A single alanine on a target helix stood at the center of this site, ringed in the starting model by aromatic side chains and a threonine from the binder. The target was a DUF3168 domain-containing protein from Carnobacterium maltaromaticum, and the binder a 116-residue nanobody.

Target sequence: MIPTDEVYSILMNDEPLLALVNKKMIFSFFIPEDDKKVEKSPIVRLNEVGEVPSSFASNVPCSMTWAVQISAWSPETSILIAVQQRLDKVMLQNGWIMARNYPIGQDPDMTEFMMLARVYQTTKIITID

Starting nanobody: EVQLVESGGGQVETGGSLRLSCQASGSVDDILVMAWFRQRPGKEREFVATIHRKRGTVTYGSSVKGRFTISRDNAKSTVYLQMNSLKPEDTAVYYCYAVTVYSESWGQGTQVTVSS

Predicted complex (target, then binder):
């Protein structure tokens, strides 16, 4: 299981999020070109930011910090604010805390879209044999 | 501050149709999205359909696609769920749902029962 798989499952199981975002518009790693369309917004992308050991037992890592960035696109900033608030709630309910916020702004490559991004992180216990 | 009132539920035979209505009141100009959810007996609440207020974009859950149609009357701040080709599996409490930037609201629910 990689970090983006867990986050994807969290989002797919949050029924209120699905009223805001079509579940077919939640992507891991990249957004297909055919889906970069205003009528399909909001569009969501997940990408892993990193995994780092966060605690040790006898100089062996026993926990890891997982971090996932969630990015969303819409021509309407009010929709993005609602998505942001729902994401914070559902991620916290599942043990992920918001670690970094990138303010809402116009995407320079897709000028019809406003964009948000937020990094969420959690601590995983490593099973050591 | 959005209030939601559902109506149109009832009992219908398999293959029949029903039309649900949900009227919004209060801060209705703040609504971004209105949606329908349902809770089938012994199951968790599940997404049925959504409609975006400004663009009118609609999305359906896979189990209802092709049979249900969500629509909206902007002047009345009302959304509708036209349910055709009803099956016993569609038996559920149907909830109206609305999202604003700052809040979400649920209706009280309306029962739909589809008899064999």
């Amino acid at each position: 299981m990689i970090p983006t798989d867990e986050v994807y499952s969290i989002l797919m199981n949050d029924e209120p999020l699905l009223a805001l975002v079509n579940k077919k518009m939640i992507f891991s790693f990249f957004i297909p070109e055919d889906d970069k369309k205003v009528e399909k917004s909001p569009i969501v992308r997940l990408n892993e930011v990193g995994e780092v050991p966060s605690s040790f037992a006898s100089n062996v890592p026993c926990s890891m910090t997982w971090a996932v960035q969630i990015s969303a696109w819409s021509p309407e900033t009010s929709i993005l604010i609602a998505v942001q608030q729902r994401l914070d709630k559902v991620m916290l309910q599942n043990g992920w805390i918001m670690a970094r916020n990138y303010p809402i702004g116009q995407d320079p490559d897709m000028t019809e879209f406003m964009m948000l991004a937020r990094v969420y992180q959690t601590t995983k216990i490593i099973t050591i044999d | 501050e959005v209030q939601l009132v559902e109506s149109g539920g009832g009992q219908v035979e398999t293959g029949g149709s029903l039309r649900l209505s949900c009227q919004a009141s209060g801060s209705v100009d703040d609504i971004l999205v209105m949606a329908w959810f349902r809770q089938r007996p012994g199951k968790e609440r599940e997404f049925v359909a959504t409609i975006h207020r400004k663009r009118g974009t609609v999305t359906y859950g896979s189990s209802v696609k092709g049979r249900f149609t969500i629509s909206r009357d902007n002047a009345k701040s009302t959304v509708y769920l036209q349910m055709n080709s009803l099956k016993p599996e569609d038996t559920a409490v149907y909830y109206c749902y609305a999202v604003t930037v700052y809040s979400e609201s649920w209706g009280q629910g309306t029962q739909v029962t589809v008899s064999s």

All structures and outcomes here were computed, and none was tested by experiment. Numbering runs sequentially along each chain and follows no antibody scheme.

That alanine, Ala19, met the binder's Phe37, Phe47, Thr50 and Tyr97, while the binder's loops also reached a second target helix beginning near Ser78. Each variant was built on the template, meaning the best design up to that point.

## Variant 1: T100S

Introducing T100S into CDR3 was predicted to improve binding. Threonine and serine both only grazed the target's Ala82, and the binder's Lys54 stopped packing against target Glu76, so the contacts did not explain the gain. Ser100 was carried forward in the new template.

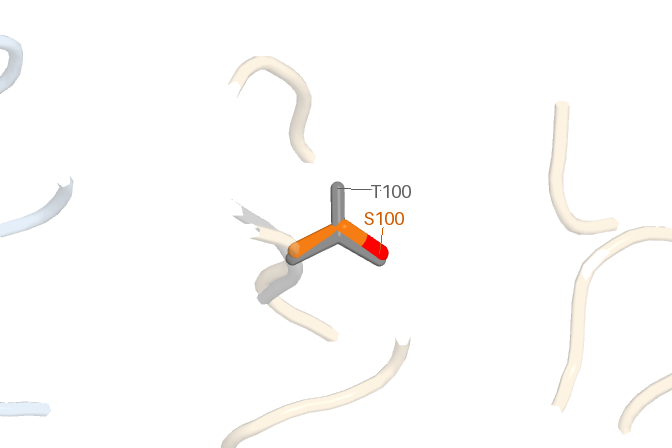
The T100S site, with the old side chain gray and the new one orange; target residues, blue in close-ups, are too distant to appear here. Here and below, any dashes link polar atoms that lie close in one sampled model; a bond that most other predictions lack is treated as absent in the text.

## Variant 2: K54L

In the model, the K54L variant performed far worse than the template. Lys54, in CDR2, had lightly touched the target's Glu76, whereas leucine made no lasting contact. Losing a positive charge near that acidic residue may have been the cost.

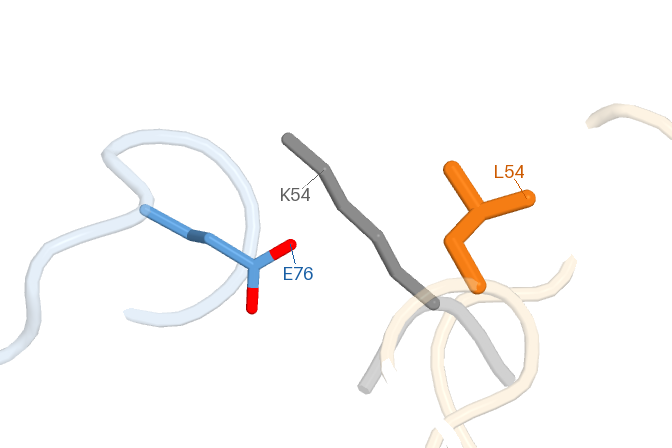
K54L beside the target's Glu76.

## Variant 3: Y102S

Versus the template, Y102S was expected to bind about equally well. The CDR3 tyrosine had rested against the target's Ile81 and Gln85, and serine merely brushed Gln85. The ring's packing apparently added little, and the template stayed unchanged.

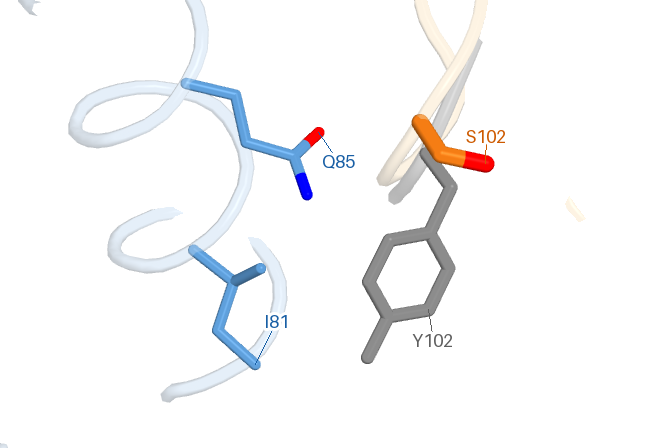
Y102S with the target's Ile81 and Gln85.

## Variant 4: L32F

Built from the template, the L32F variant was predicted to be much the weaker binder. Leu32, in CDR1, had fitted against the target's Ser78 and Ile79, but with phenylalanine the nanobody could not be placed reliably. The rigid ring may have been too bulky for that spot.

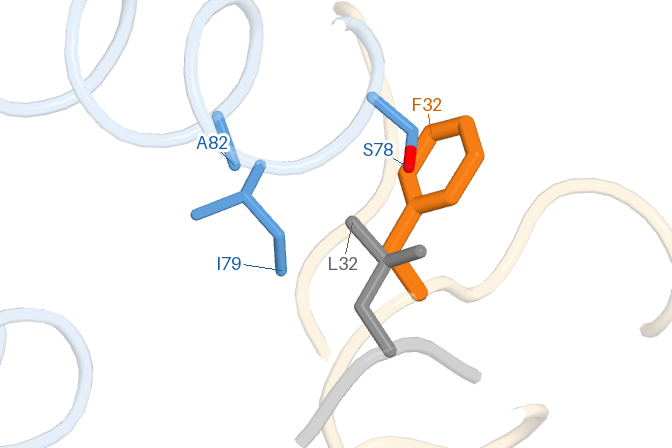
L32F with the target's Ser78, Ile79 and Ala82.

## Variant 5: Y102K

The Y102K variant was, by prediction, about as good a binder as the template. Lysine gave up the tyrosine's contacts with target Ile81 and Gln85 and formed no steady ones of its own, again suggesting that they were dispensable. Tyr102 was retained.

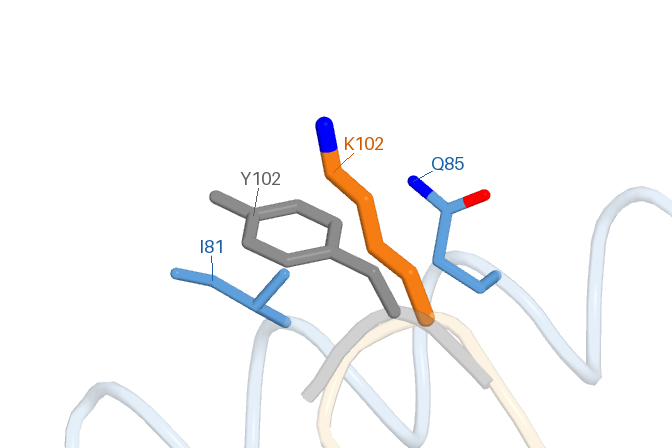
Y102K near the target's Ile81 and Gln85.

## Variant 6: V99L

Computationally, the binder carrying V99L bound very unfavorably compared with the template. Both side chains lay against the target's Leu20, but contacts shifted elsewhere. The binder's Phe47 lost its backbone hydrogen bond to target Glu15 and its packing with Ala19, and binder Phe37 parted from target Pro16.

In exchange, the binder's Arg45 gained packing and a salt bridge with target Glu15, and its His52 settled against target Pro42. The longer leucine probably nudged the framework out of its seat, a loss the new contacts did not offset.

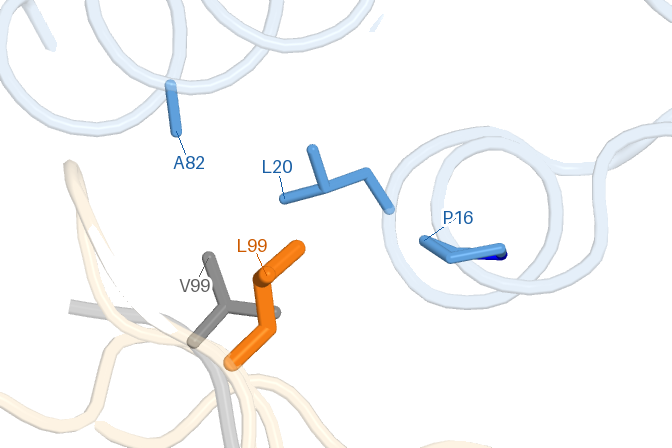
V99L among the target's Pro16, Leu20 and Ala82.

## Variant 7: K54V

Introducing K54V was predicted to weaken binding sharply. Valine packed against the target's Glu76, which lysine had only skimmed. Since both hydrophobic replacements fared badly, with or without contact, charge or polarity probably mattered more here than packing.

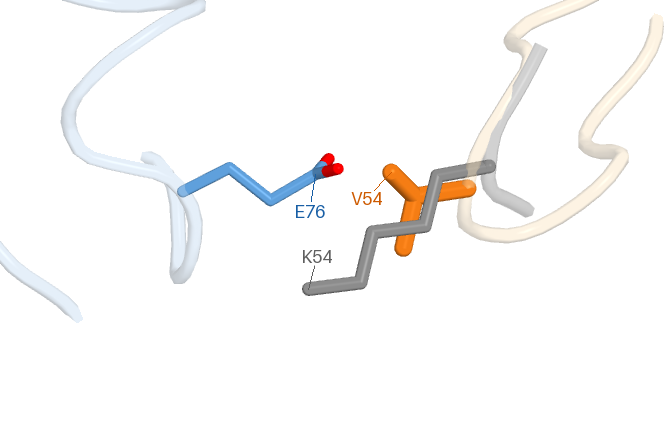
K54V next to the target's Glu76.

## Variant 8: L32A

The L32A variant performed far worse than the template in the calculation. Leucine's packing against target Ser78 and Ile79 gave way to an uncertain binding arrangement. Alanine was presumably too short, so with phenylalanine also disfavored, the position seemed to need a particular size and shape.

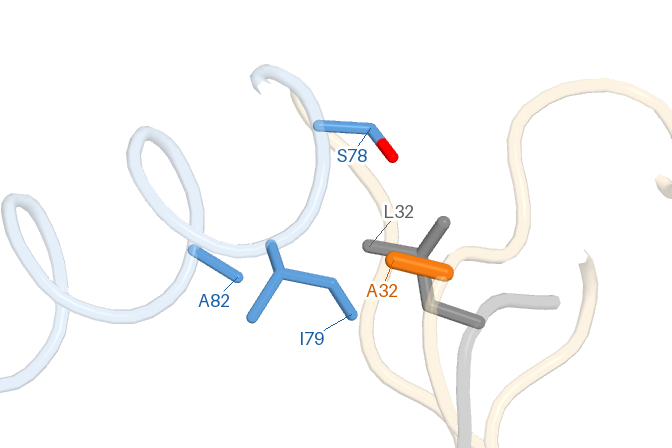
L32A facing the target's Ser78, Ile79 and Ala82.

## Variant 9: Y102L

Versus the template, Y102L was predicted to bind worse. Leucine kept the contact with target Gln85 and lost the one with Ile81. Serine and lysine had lost it too without penalty, so the contacts left this decline unexplained.

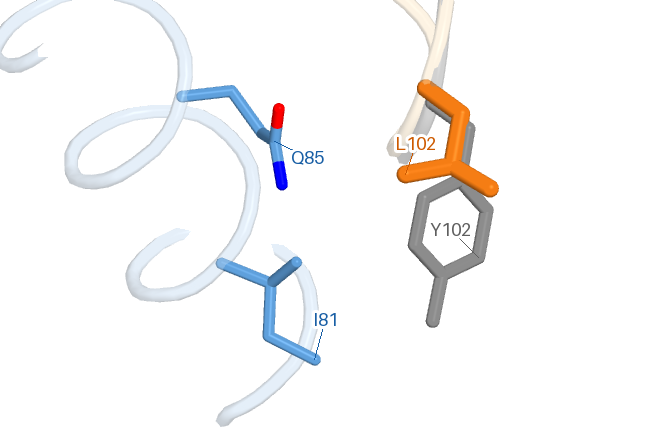
Y102L alongside the target's Ile81 and Gln85.

## Variant 10: A35R

Made from the template, the A35R variant was modelled as the weaker binder by far. The binder's Ala35 had just reached the target's Ala19, and arginine left no dependable model of the complex. There was probably no room for a long, charged side chain so close to the helix.

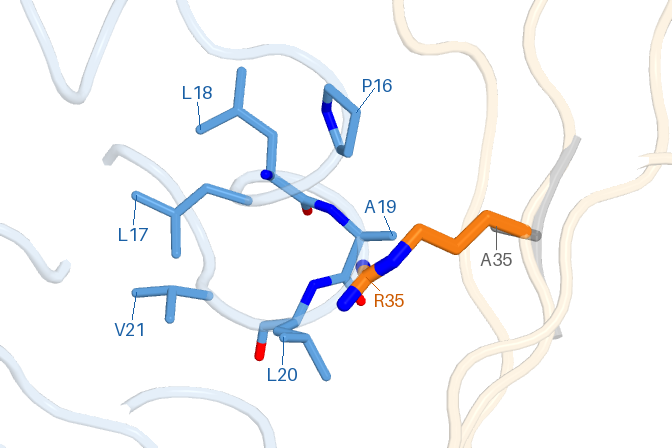
A35R laid onto the template's pose, with target residues Pro16 through Val21.

## Variant 11: H52F

The H52F variant was a better predicted binder than the template. In CDR2, histidine had made only glancing contact with the target's Ala19, Leu20, Ser41, Pro42 and Ile79. Phenylalanine packed against Leu20, Pro42 and Ile79, a hydrophobic patch that likely suited its nonpolar ring.

Nearby, the binder's Lys54 regained its packing with target Glu76, and its Arg55 formed a hydrogen bond to the backbone of target Val38. Phe52 joined Ser100 in the template.

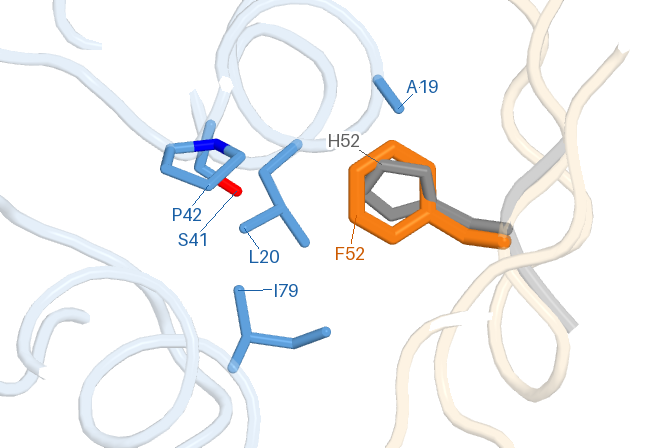
H52F amid the target's Ala19, Leu20, Ser41, Pro42 and Ile79.

## Variant 12: L32R

Computationally, the binder carrying L32R bound much less favorably than the template. Where leucine had leaned on target Ser78 and Ile79, arginine yielded no trustworthy placement. Its length and charge were plausibly a poor match for a spot suited to a medium-sized aliphatic group.

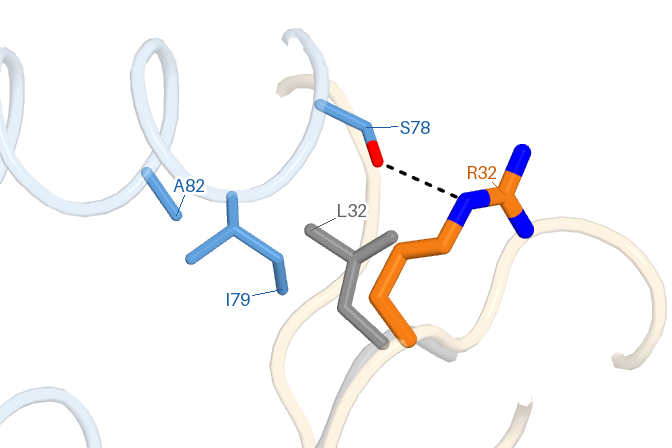
L32R opposite the target's Ser78, Ile79 and Ala82.

## Variant 13: T50L

With T50L introduced into CDR2, binding was expected to weaken greatly. Thr50 had both packed against the target's Ala19 and hydrogen-bonded to its backbone, whereas the leucine variant found no convincing position. Leucine is larger and lacks a hydroxyl, and either difference could have been responsible.

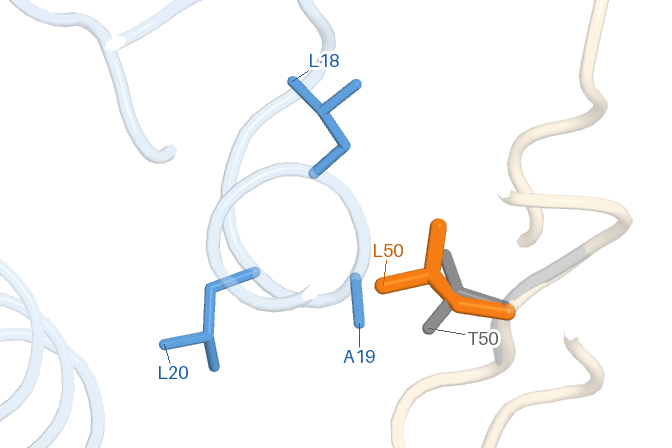
T50L superimposed on the template's pose, with the target's Leu18, Ala19 and Leu20.

## Variant 14: V101A

Against the target, the V101A variant was predicted to outperform the template. The CDR3 valine had contacted target Ser78 and Ile81, and alanine kept only Ile81. Trimming the branched side chain may have eased crowding against this helix. Ala101 entered the template alongside Phe52 and Ser100.

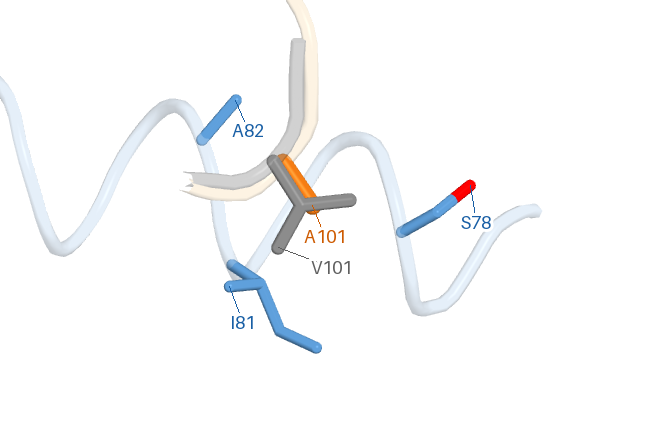
V101A with the target's Ser78, Ile81 and Ala82.

## Variant 15: D30N

Versus the template, D30N bound about equally well in the model. Neither aspartate nor asparagine at this CDR1 position held a contact with the target, which probably made the charge unimportant. The substitution was not kept.

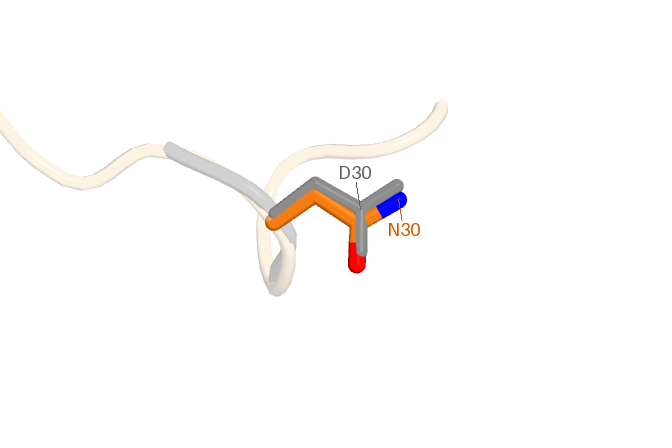
D30N, with no target residue near enough to be drawn.

## Variant 16: V33I

Derived from the template, the V33I variant was predicted to be neither stronger nor weaker. Both CDR1 side chains sat against target Ala19 and Leu20. The binder's Phe47 gained packing with target Glu15, while its Phe52 lost target Leu20, its Tyr97 lost target Pro16, and its Glu104 lost a salt bridge to target Arg86. These shifts seemed to have little net effect, and Val33 stayed.

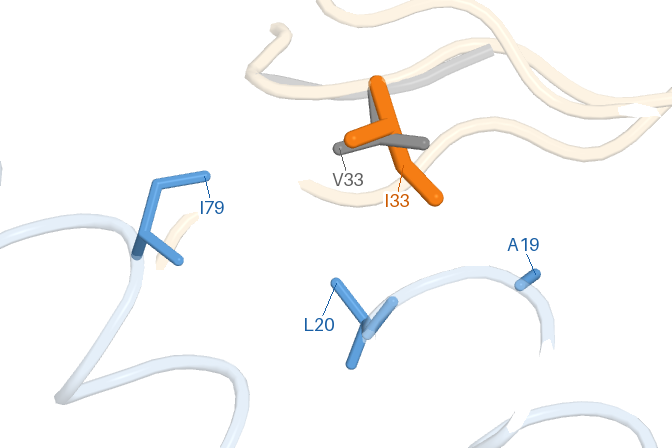
V33I near the target's Ala19, Leu20 and Ile79.

## Variant 17: T50F

The T50F variant was, as computed, a far worse binder than the template. Phenylalanine could not supply threonine's hydrogen bond to the backbone of target Ala19, and no reliable complex emerged. As with leucine, added bulk and the missing hydroxyl were both plausible causes.

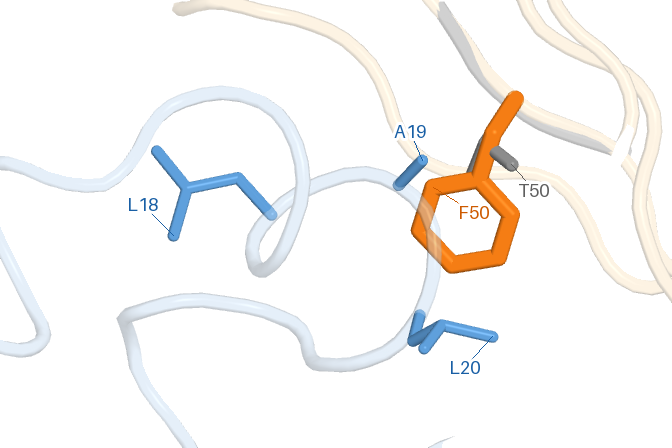
T50F laid onto the template's pose, beside the target's Leu18, Ala19 and Leu20.

## What the target wanted from a binder

The best design overall carried H52F/T100S/V101A. It was predicted to bind far better than the starting nanobody, and its interface was modelled with confidence.

Final sequence: EVQLVESGGGQVETGGSLRLSCQASGSVDDILVMAWFRQRPGKEREFVATIFRKRGTVTYGSSVKGRFTISRDNAKSTVYLQMNSLKPEDTAVYYCYAVSAYSESWGQGTQVTVSS

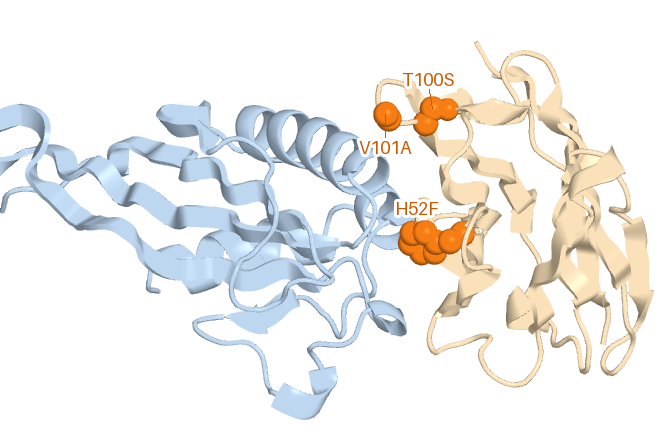
The whole final complex, with the target pale blue, the binder pale orange and the H52F/T100S/V101A side chains as orange spheres.

The predictions favored a close fit around the target's Ala19 and Leu20. The binder's Phe37, Phe47 and Tyr97 provided an aromatic rim, though they were never varied. Within it, compact residues were preferred: alanine at 35, valine at 99 and a hydrogen-bonding threonine at 50. Position 33 accepted valine or isoleucine.

Toward the target's second helix, the models favored leucine at binder position 32, a small alanine at 101, and phenylalanine at 52 to span target Leu20, Pro42 and Ile79. Serine was preferred at 100 for no evident reason. At the polar edges, lysine suited position 54 near target Glu76. Two untested binder residues also took part, Arg55 hydrogen-bonding to target Val38 and Ser41, and Glu104 pairing with target Arg86 and Lys89. Binder position 30 tolerated asparagine, and 102 tolerated serine or lysine, though not leucine.

The changes the predictions most disfavored were added bulk at binder positions 35, 50 and 99, any tested replacement of Leu32, and a hydrophobic residue in place of Lys54.